The surface this binder covered was built around neighboring strands, with helices and loops at the edges. It offered a mix of nonpolar side chains, polar groups and stretches of backbone. It belongs to a DUF385 domain-containing protein from Actinomycetes, and the binder was a helical miniprotein of 85 residues. Every structure and binding outcome here was computed from a model of the interface, not measured.

The target sequence, possibly one domain of the full protein: MNTFQKSAAAFNKVFMVVMKAPVLDRVLGHSMGILTYTGRKSGKRITLPLAISRKGEHLKVRVAMPDKKNWWRNFVDGGGRVDVDLGGVRYSGLATATRDDRGRVSVDITVDH

The starting binder: MEELKKILKEIKELAEEMAKNGDEAAVNTLEAIKFVENEGGGSEFIMAYRTKFILNAMYKQFKESGDEKMAEKAKEILKKLKALQ

Predicted structure:
């Protein structure tokens, strides 16, 4: 592979990383991440894909149709430990679910130091 | 693009099977697939990336839950997706 071909292959890899970057996903309104946690009732490890936003040292999930979902209930009453893969970066933290005055549910993940 | 949409339909069917089996990740997985179908698939590149991301998450869930039949199905779909690249 000559120098030009190596540069084209490296550009393609960099382009793929840029397309995964949180900046692009922020412009599109969402970042896709993988949340992993231990189910409070089942004791099993659960892995699910979510739209995850970053806000400083917090990762945020807005729960669509929260009354039809159970996963966020694992994070009420003191929260729960989670692992998050967002844009290829791995985080661990404490997830806390809250419901606002309009009935919307959000999960806030405070990332470990 | 037509092949990628066919693959996305395959993972949607697999995610519907997750729901039938009572897999706790099923609802969120279906929601992610519907997002890619409707809003997240502007370019073929972005759609392919997000489809692969969802499929890898499904595979990880099946392996962690010990559902080897579903894990094998996800692996076969992943082979089809890689063949498009």
């Amino acid at each position: 592979m000559n120098t030009f071909q190596k540069s084209a292959a490296a550009f393609n890899k960099v382009f793929m990383v840029v397309m995964k970057a949180p900046v692009l996903d922020r412009v599109l309104g969402h970042s896709m991440g993988i949340l992993t946690y231990t189910g409070r009732k089942s004791g099993k490890r659960i892995t699910l894909p979510l739209a995850i936003s970053r806000k400083g040292e917090h990762l945020k999930v807005r729960v669509a149709m929260p009354d039809k979902k159970n996963w966020w209930r694992n994070f009420v009453d003191g929260g729960g430990r989670v692992d998050v893969d967002l844009g290829g970066v791995r985080y661990s933290g404490l997830a806390t679910a809250t419901r606002d005055d309009r009935g919307r549910v959000s999960v806030d993940i405070t990332v470990d130091h | 693009m037509e092949e990628l949409k066919k693959i996305l339909k395959e993972i949607k069917e697999l995610a519907e099977e997750m729901a039938k089996n009572g897999d706790e990740a099923a609802v969120n997985t279906l929601e992610a697939i519907k997002f890619v179908e409707n809003e997240g698939g502007g370019s073929e590149f972005i759609m392919a990336y997000r489809t692969k991301f969802i499929l890898n998450a499904m595979y990880k869930q099946f392996k962690e839950s010990g559902d080897e039949k579903m894990a094998e199905k996800a692996k076969e779909i992943l082979k089809k997706l890689k063949a498009l690249q």

Each step made one mutation in the running best, initially the starting binder, which had no reliable placement on the target.

The first step, A57L in the binder's third helix, was predicted to be deleterious. Neither the alanine nor the bulkier leucine version docked convincingly, so no contacts could explain the difference. Alanine stayed.

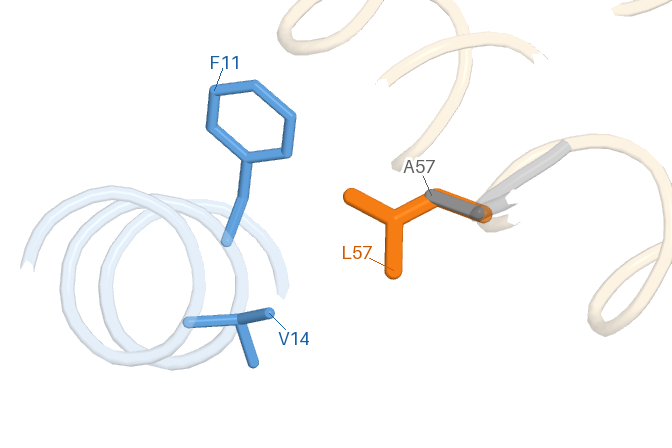
A57L near target Phe11 and Val14, with the old binder laid onto the new pose, the old side chain gray, the new one orange and target residues blue. Throughout, dashed lines are the polar contacts of just the one model drawn; the text follows the consensus of the predictions, so the two can differ.

With T29Y, in the second helix, the binder was predicted to bind far more tightly. It now took up a defined position, with Tyr29 lying against target Thr47 and Pro49 and hydrogen bonding to both the backbone and side chain of Thr47. Tyrosine reaches farther than threonine and pairs a hydroxyl with a flat ring, which probably let it serve the polar threonine and the nonpolar proline at once. This became the running best.

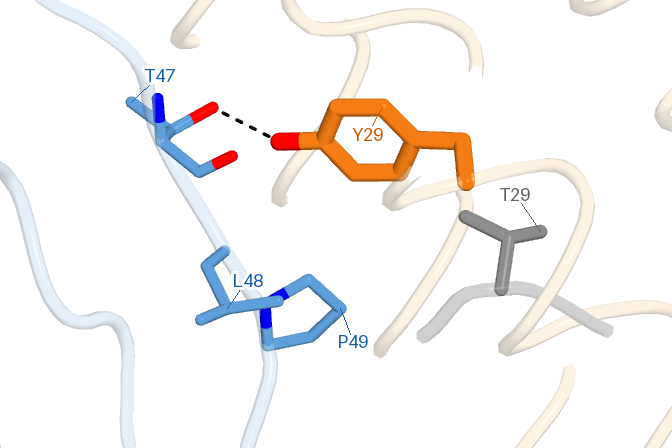
T29Y beside target Thr47, Leu48 and Pro49.

E31D, on the same helix, was computed to be favorable. Binder Glu31 had no lasting partner on the target, whereas aspartate rested against target Lys69. The charge was unchanged, so the shorter side chain may simply have held it in a better place for the lysine. Asp31 was carried forward with Tyr29.

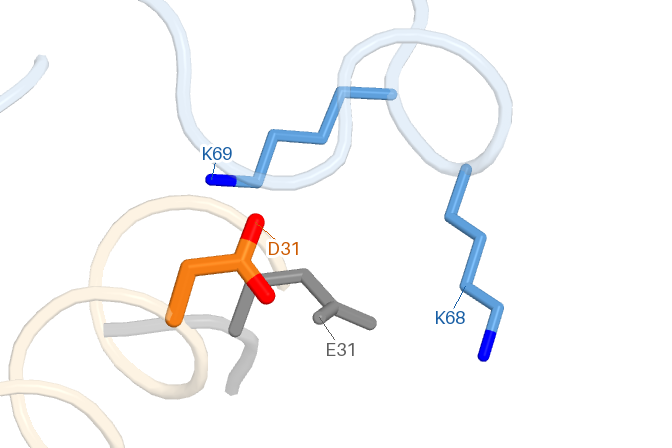
E31D with target Lys68 and Lys69.

A32I was predicted to be strongly deleterious. Binder Ala32, also in the second helix, had only grazed target Pro49. Isoleucine pressed against that proline, as binder Ala57 now did, but binder Asn28 and Tyr29 each lost a hydrogen bond to target Thr47. The added bulk seems to have bought nonpolar contact at the expense of polar alignment.

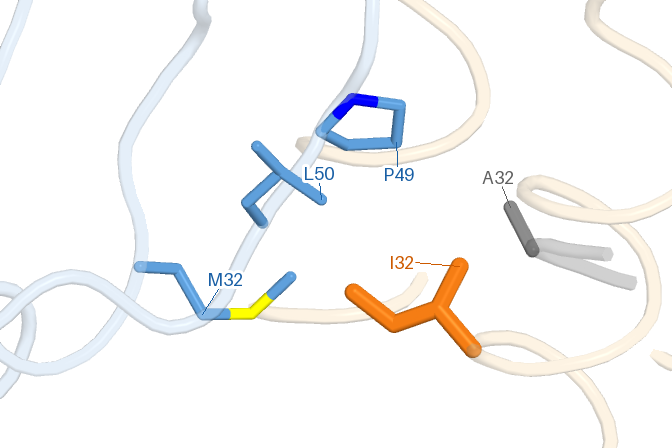
A32I among target Met32, Pro49 and Leu50.

Leucine at the same position, A32L, was also computed to be highly unfavorable. Binder residues 32 and 57 again met target Pro49, and this time the binder shifted. Two differently branched side chains fared alike, suggesting that there was room only for something small. Ala32 was retained.

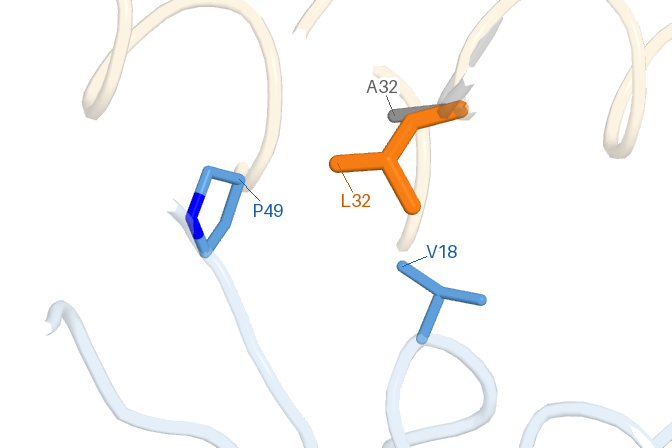
A32L with target Val18 and Pro49, the old binder superimposed on the new pose.

The Y29E variant was predicted to bind much more weakly. In the running best, Tyr29 hydrogen bonded to target Thr47 and leaned on Pro49, but with glutamate the binder had no dependable pose. A flexible, charged side chain was probably a poor cover for the proline.

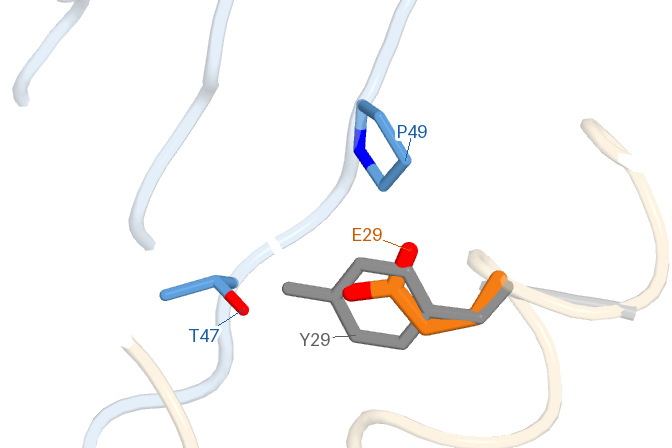
Y29E laid onto the earlier pose, beside target Thr47 and Pro49.

Y29H came out as strongly unfavorable in the computation. Histidine kept the contact with target Pro49 but not the hydrogen bond to Thr47. The binder moved, gaining among other contacts a salt bridge from its Asp31 to target Lys69, while its Asn28 lost hydrogen bonds to target Tyr37 and Thr47. A smaller ring without tyrosine's reach was apparently not enough.

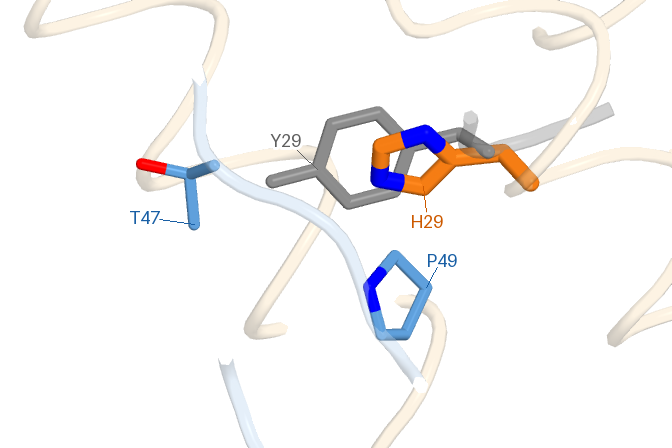
Y29H next to target Thr47 and Pro49.

One residue earlier in the helix, N28M was predicted to be highly deleterious. Binder Asn28 had hydrogen bonded to target Tyr37 and the Thr47 backbone while touching Leu48. The methionine variant found no convincing position, plausibly because it lacked the amide that could both donate and accept hydrogen bonds.

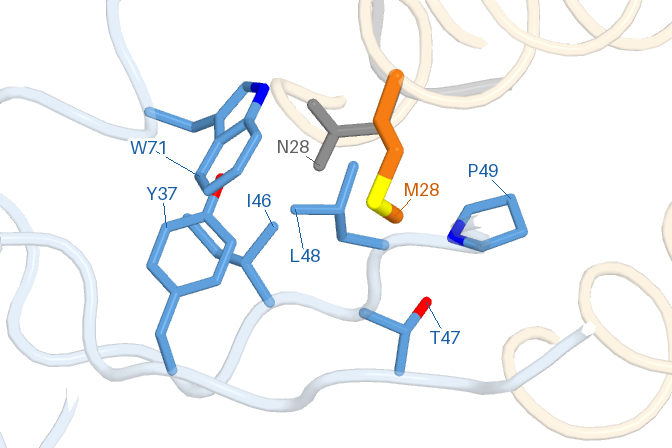
N28M on the earlier pose, with target Tyr37, Thr47, Leu48 and Trp71.

Y49M, in the third helix, was predicted to be neutral. Binder Tyr49 had touched target Ala21 and Leu24 and hydrogen bonded to Asp25, while methionine made no persistent contact. Those interactions apparently added little, a reminder that a visible contact need not be an important one. The running best kept its tyrosine.

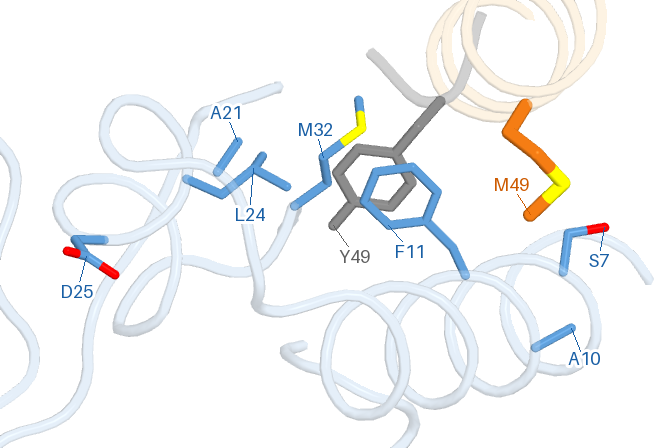
Y49M with nearby target residues including Ala21, Leu24 and Asp25.

For Y29Q, the prediction was much weaker binding. Tyrosine's contacts with target Thr47 and Pro49 gave way to a complex with no settled arrangement. Glutamine is uncharged and can hydrogen bond, so charge alone probably did not account for the glutamate result, and the missing ring is a likely shared cause.

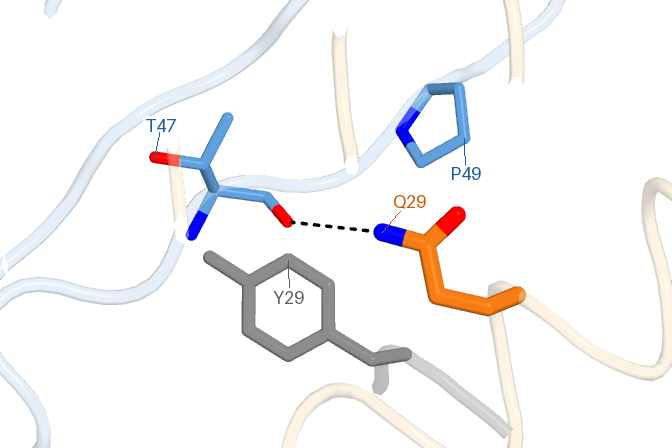
Y29Q alongside target Thr47 and Pro49.

F53Y, in the third helix, was computed to be very unfavorable. Both rings lay against target Met32, Gly33 and Ile34, so the contacts did not explain the drop. One possibility is that the added hydroxyl had neither room nor a polar partner on this largely nonpolar stretch of strand.

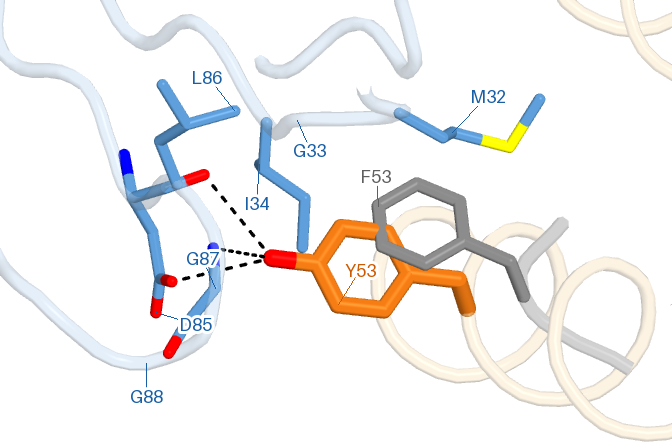
F53Y with target Met32, Gly33, Ile34 and the segment from Asp85 to Gly88.

Threonine at that position, F53T, was predicted to be beneficial. It touched the same target residues as phenylalanine, but the binder settled differently. Its Asn28 gained a hydrogen bond to target Trp71, its Asp31 formed a salt bridge with target Lys69, and its Ala32 closed onto target Pro49. In exchange, binder Glu24 let go of target Ser42 and Ile46, and Asn28 lost its bond to target Tyr37. A smaller side chain may have allowed the helices to seat more snugly, which would also fit the poor result with tyrosine. Thr53 joined the running best.

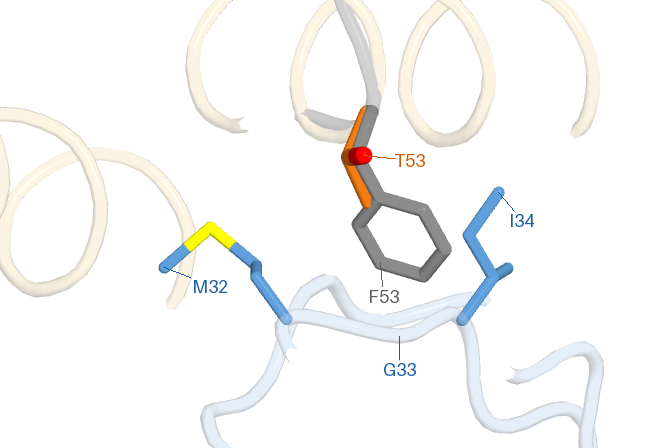
F53T against target Met32, Gly33 and Ile34, the old binder superimposed on the new pose.

E39L left predicted binding essentially unchanged. Neither glutamate nor leucine at this second-helix position engaged the target consistently, so the change in chemistry presumably had little to act on. It was not carried forward.

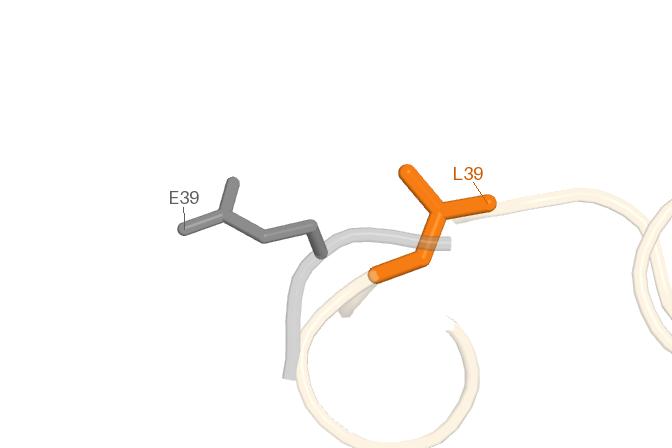
E39L with the old binder laid onto the new pose and no target residue near enough to draw.

R50A was predicted to weaken binding greatly. Binder Arg50, in the third helix, had rested against target Met32, and the alanine variant could not be placed reliably. Arginine has a long hydrocarbon stem beneath its charge, and alanine probably could not replace that surface against the methionine.

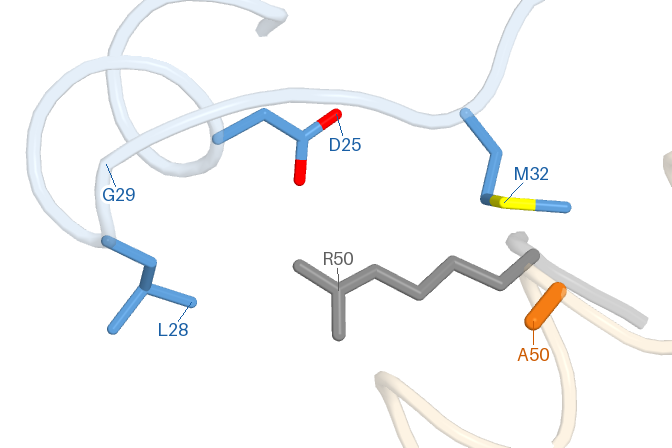
R50A near target Asp25, Leu28, Gly29 and Met32.

The A57P mutation was computed to be strongly unfavorable. In the running best, Ala57 sat against target Ile34 and Pro49, whereas with proline no clear binding mode emerged. Proline lacks the backbone amide hydrogen that a helix relies on, so it may have distorted the third helix just where it met the target.

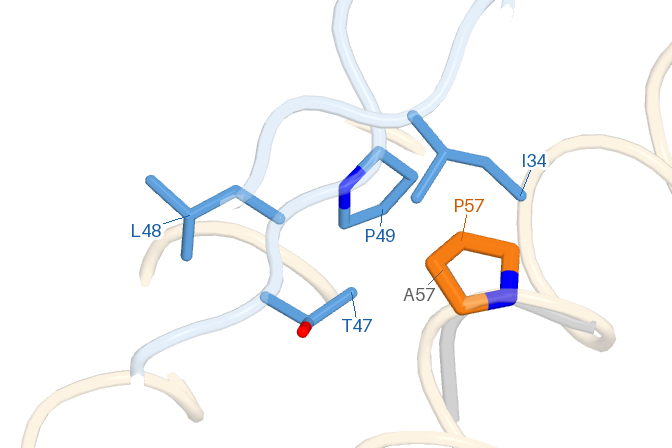
A57P on the earlier pose, with target Ile34, Thr47, Leu48 and Pro49.

With Y29I, the binder was predicted to bind more weakly. Isoleucine still touched target Pro49 but could not make tyrosine's hydrogen bond to the Thr47 backbone. The pose shifted, bringing binder Glu24 against target Ile46. Nonpolar packing seemed to do only part of tyrosine's job, and Tyr29 stayed.

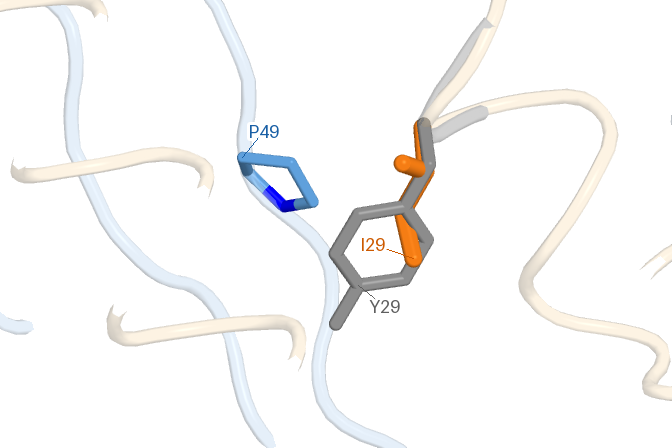
Y29I beside target Pro49, the old binder superimposed on the new pose.

Y29L was predicted to be severely deleterious. Where tyrosine had engaged target Pro49 and the Thr47 backbone, leucine left the binder without a trustworthy placement. It too lacks a hydroxyl, though the contacts did not show why it fared worse than isoleucine.

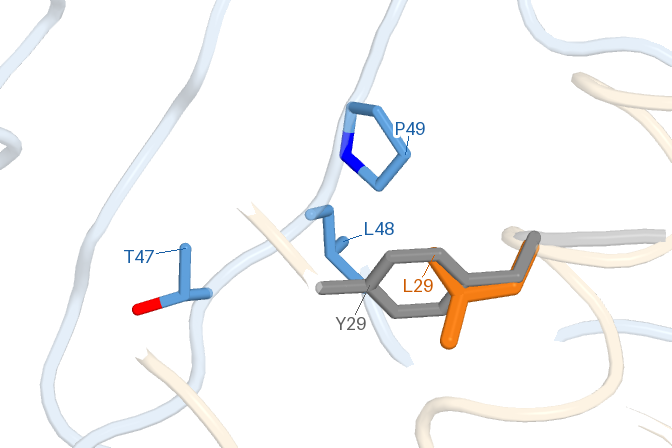
Y29L with target Thr47, Leu48 and Pro49.

The best design overall was T29Y/E31D/F53T, which had a confidently modeled interface and was predicted to bind far more tightly than the start.

Its sequence: MEELKKILKEIKELAEEMAKNGDEAAVNYLDAIKFVENEGGGSEFIMAYRTKTILNAMYKQFKESGDEKMAEKAKEILKKLKALQ

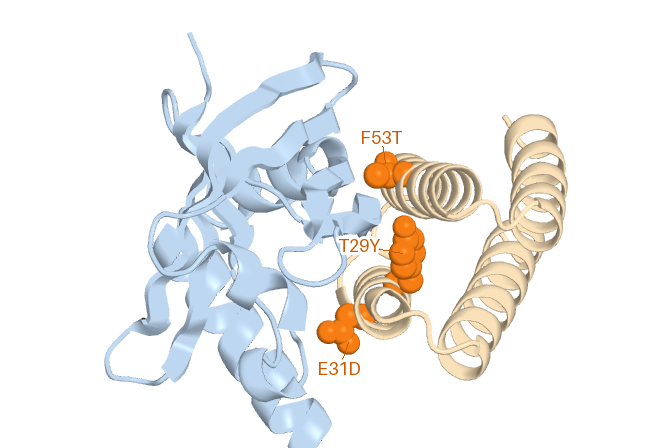
The whole final complex, with the target pale blue, the binder pale orange and side chains that differ from the start as orange spheres.

For this target, the predictions favor two helices laid across its Met32, Ile34 and Pro49, with polar contacts around them. On the binder's second helix, they favor tyrosine at 29, whose ring meets target Pro49 while it hydrogen bonds to Thr47. Nothing else tried there matched it. They also favor a hydrogen-bonding asparagine at 28, aspartate at 31 facing target Lys69, and a small alanine at 32.

On the third helix, the preferred residues were a long arginine at 50, a compact threonine at 53 and alanine at 57. Binder Val27, Phe35, Ile54, Lys60, Gln61 and Glu64 also touched the target but were never varied, while positions 39 and 49 each tolerated the one substitution tried. The predictions argue against bulk at binder position 32, tyrosine at 53, leucine or proline at 57, trimming Arg50 to alanine, and trading the hydrogen bonds of Asn28 or Tyr29 for nonpolar surface.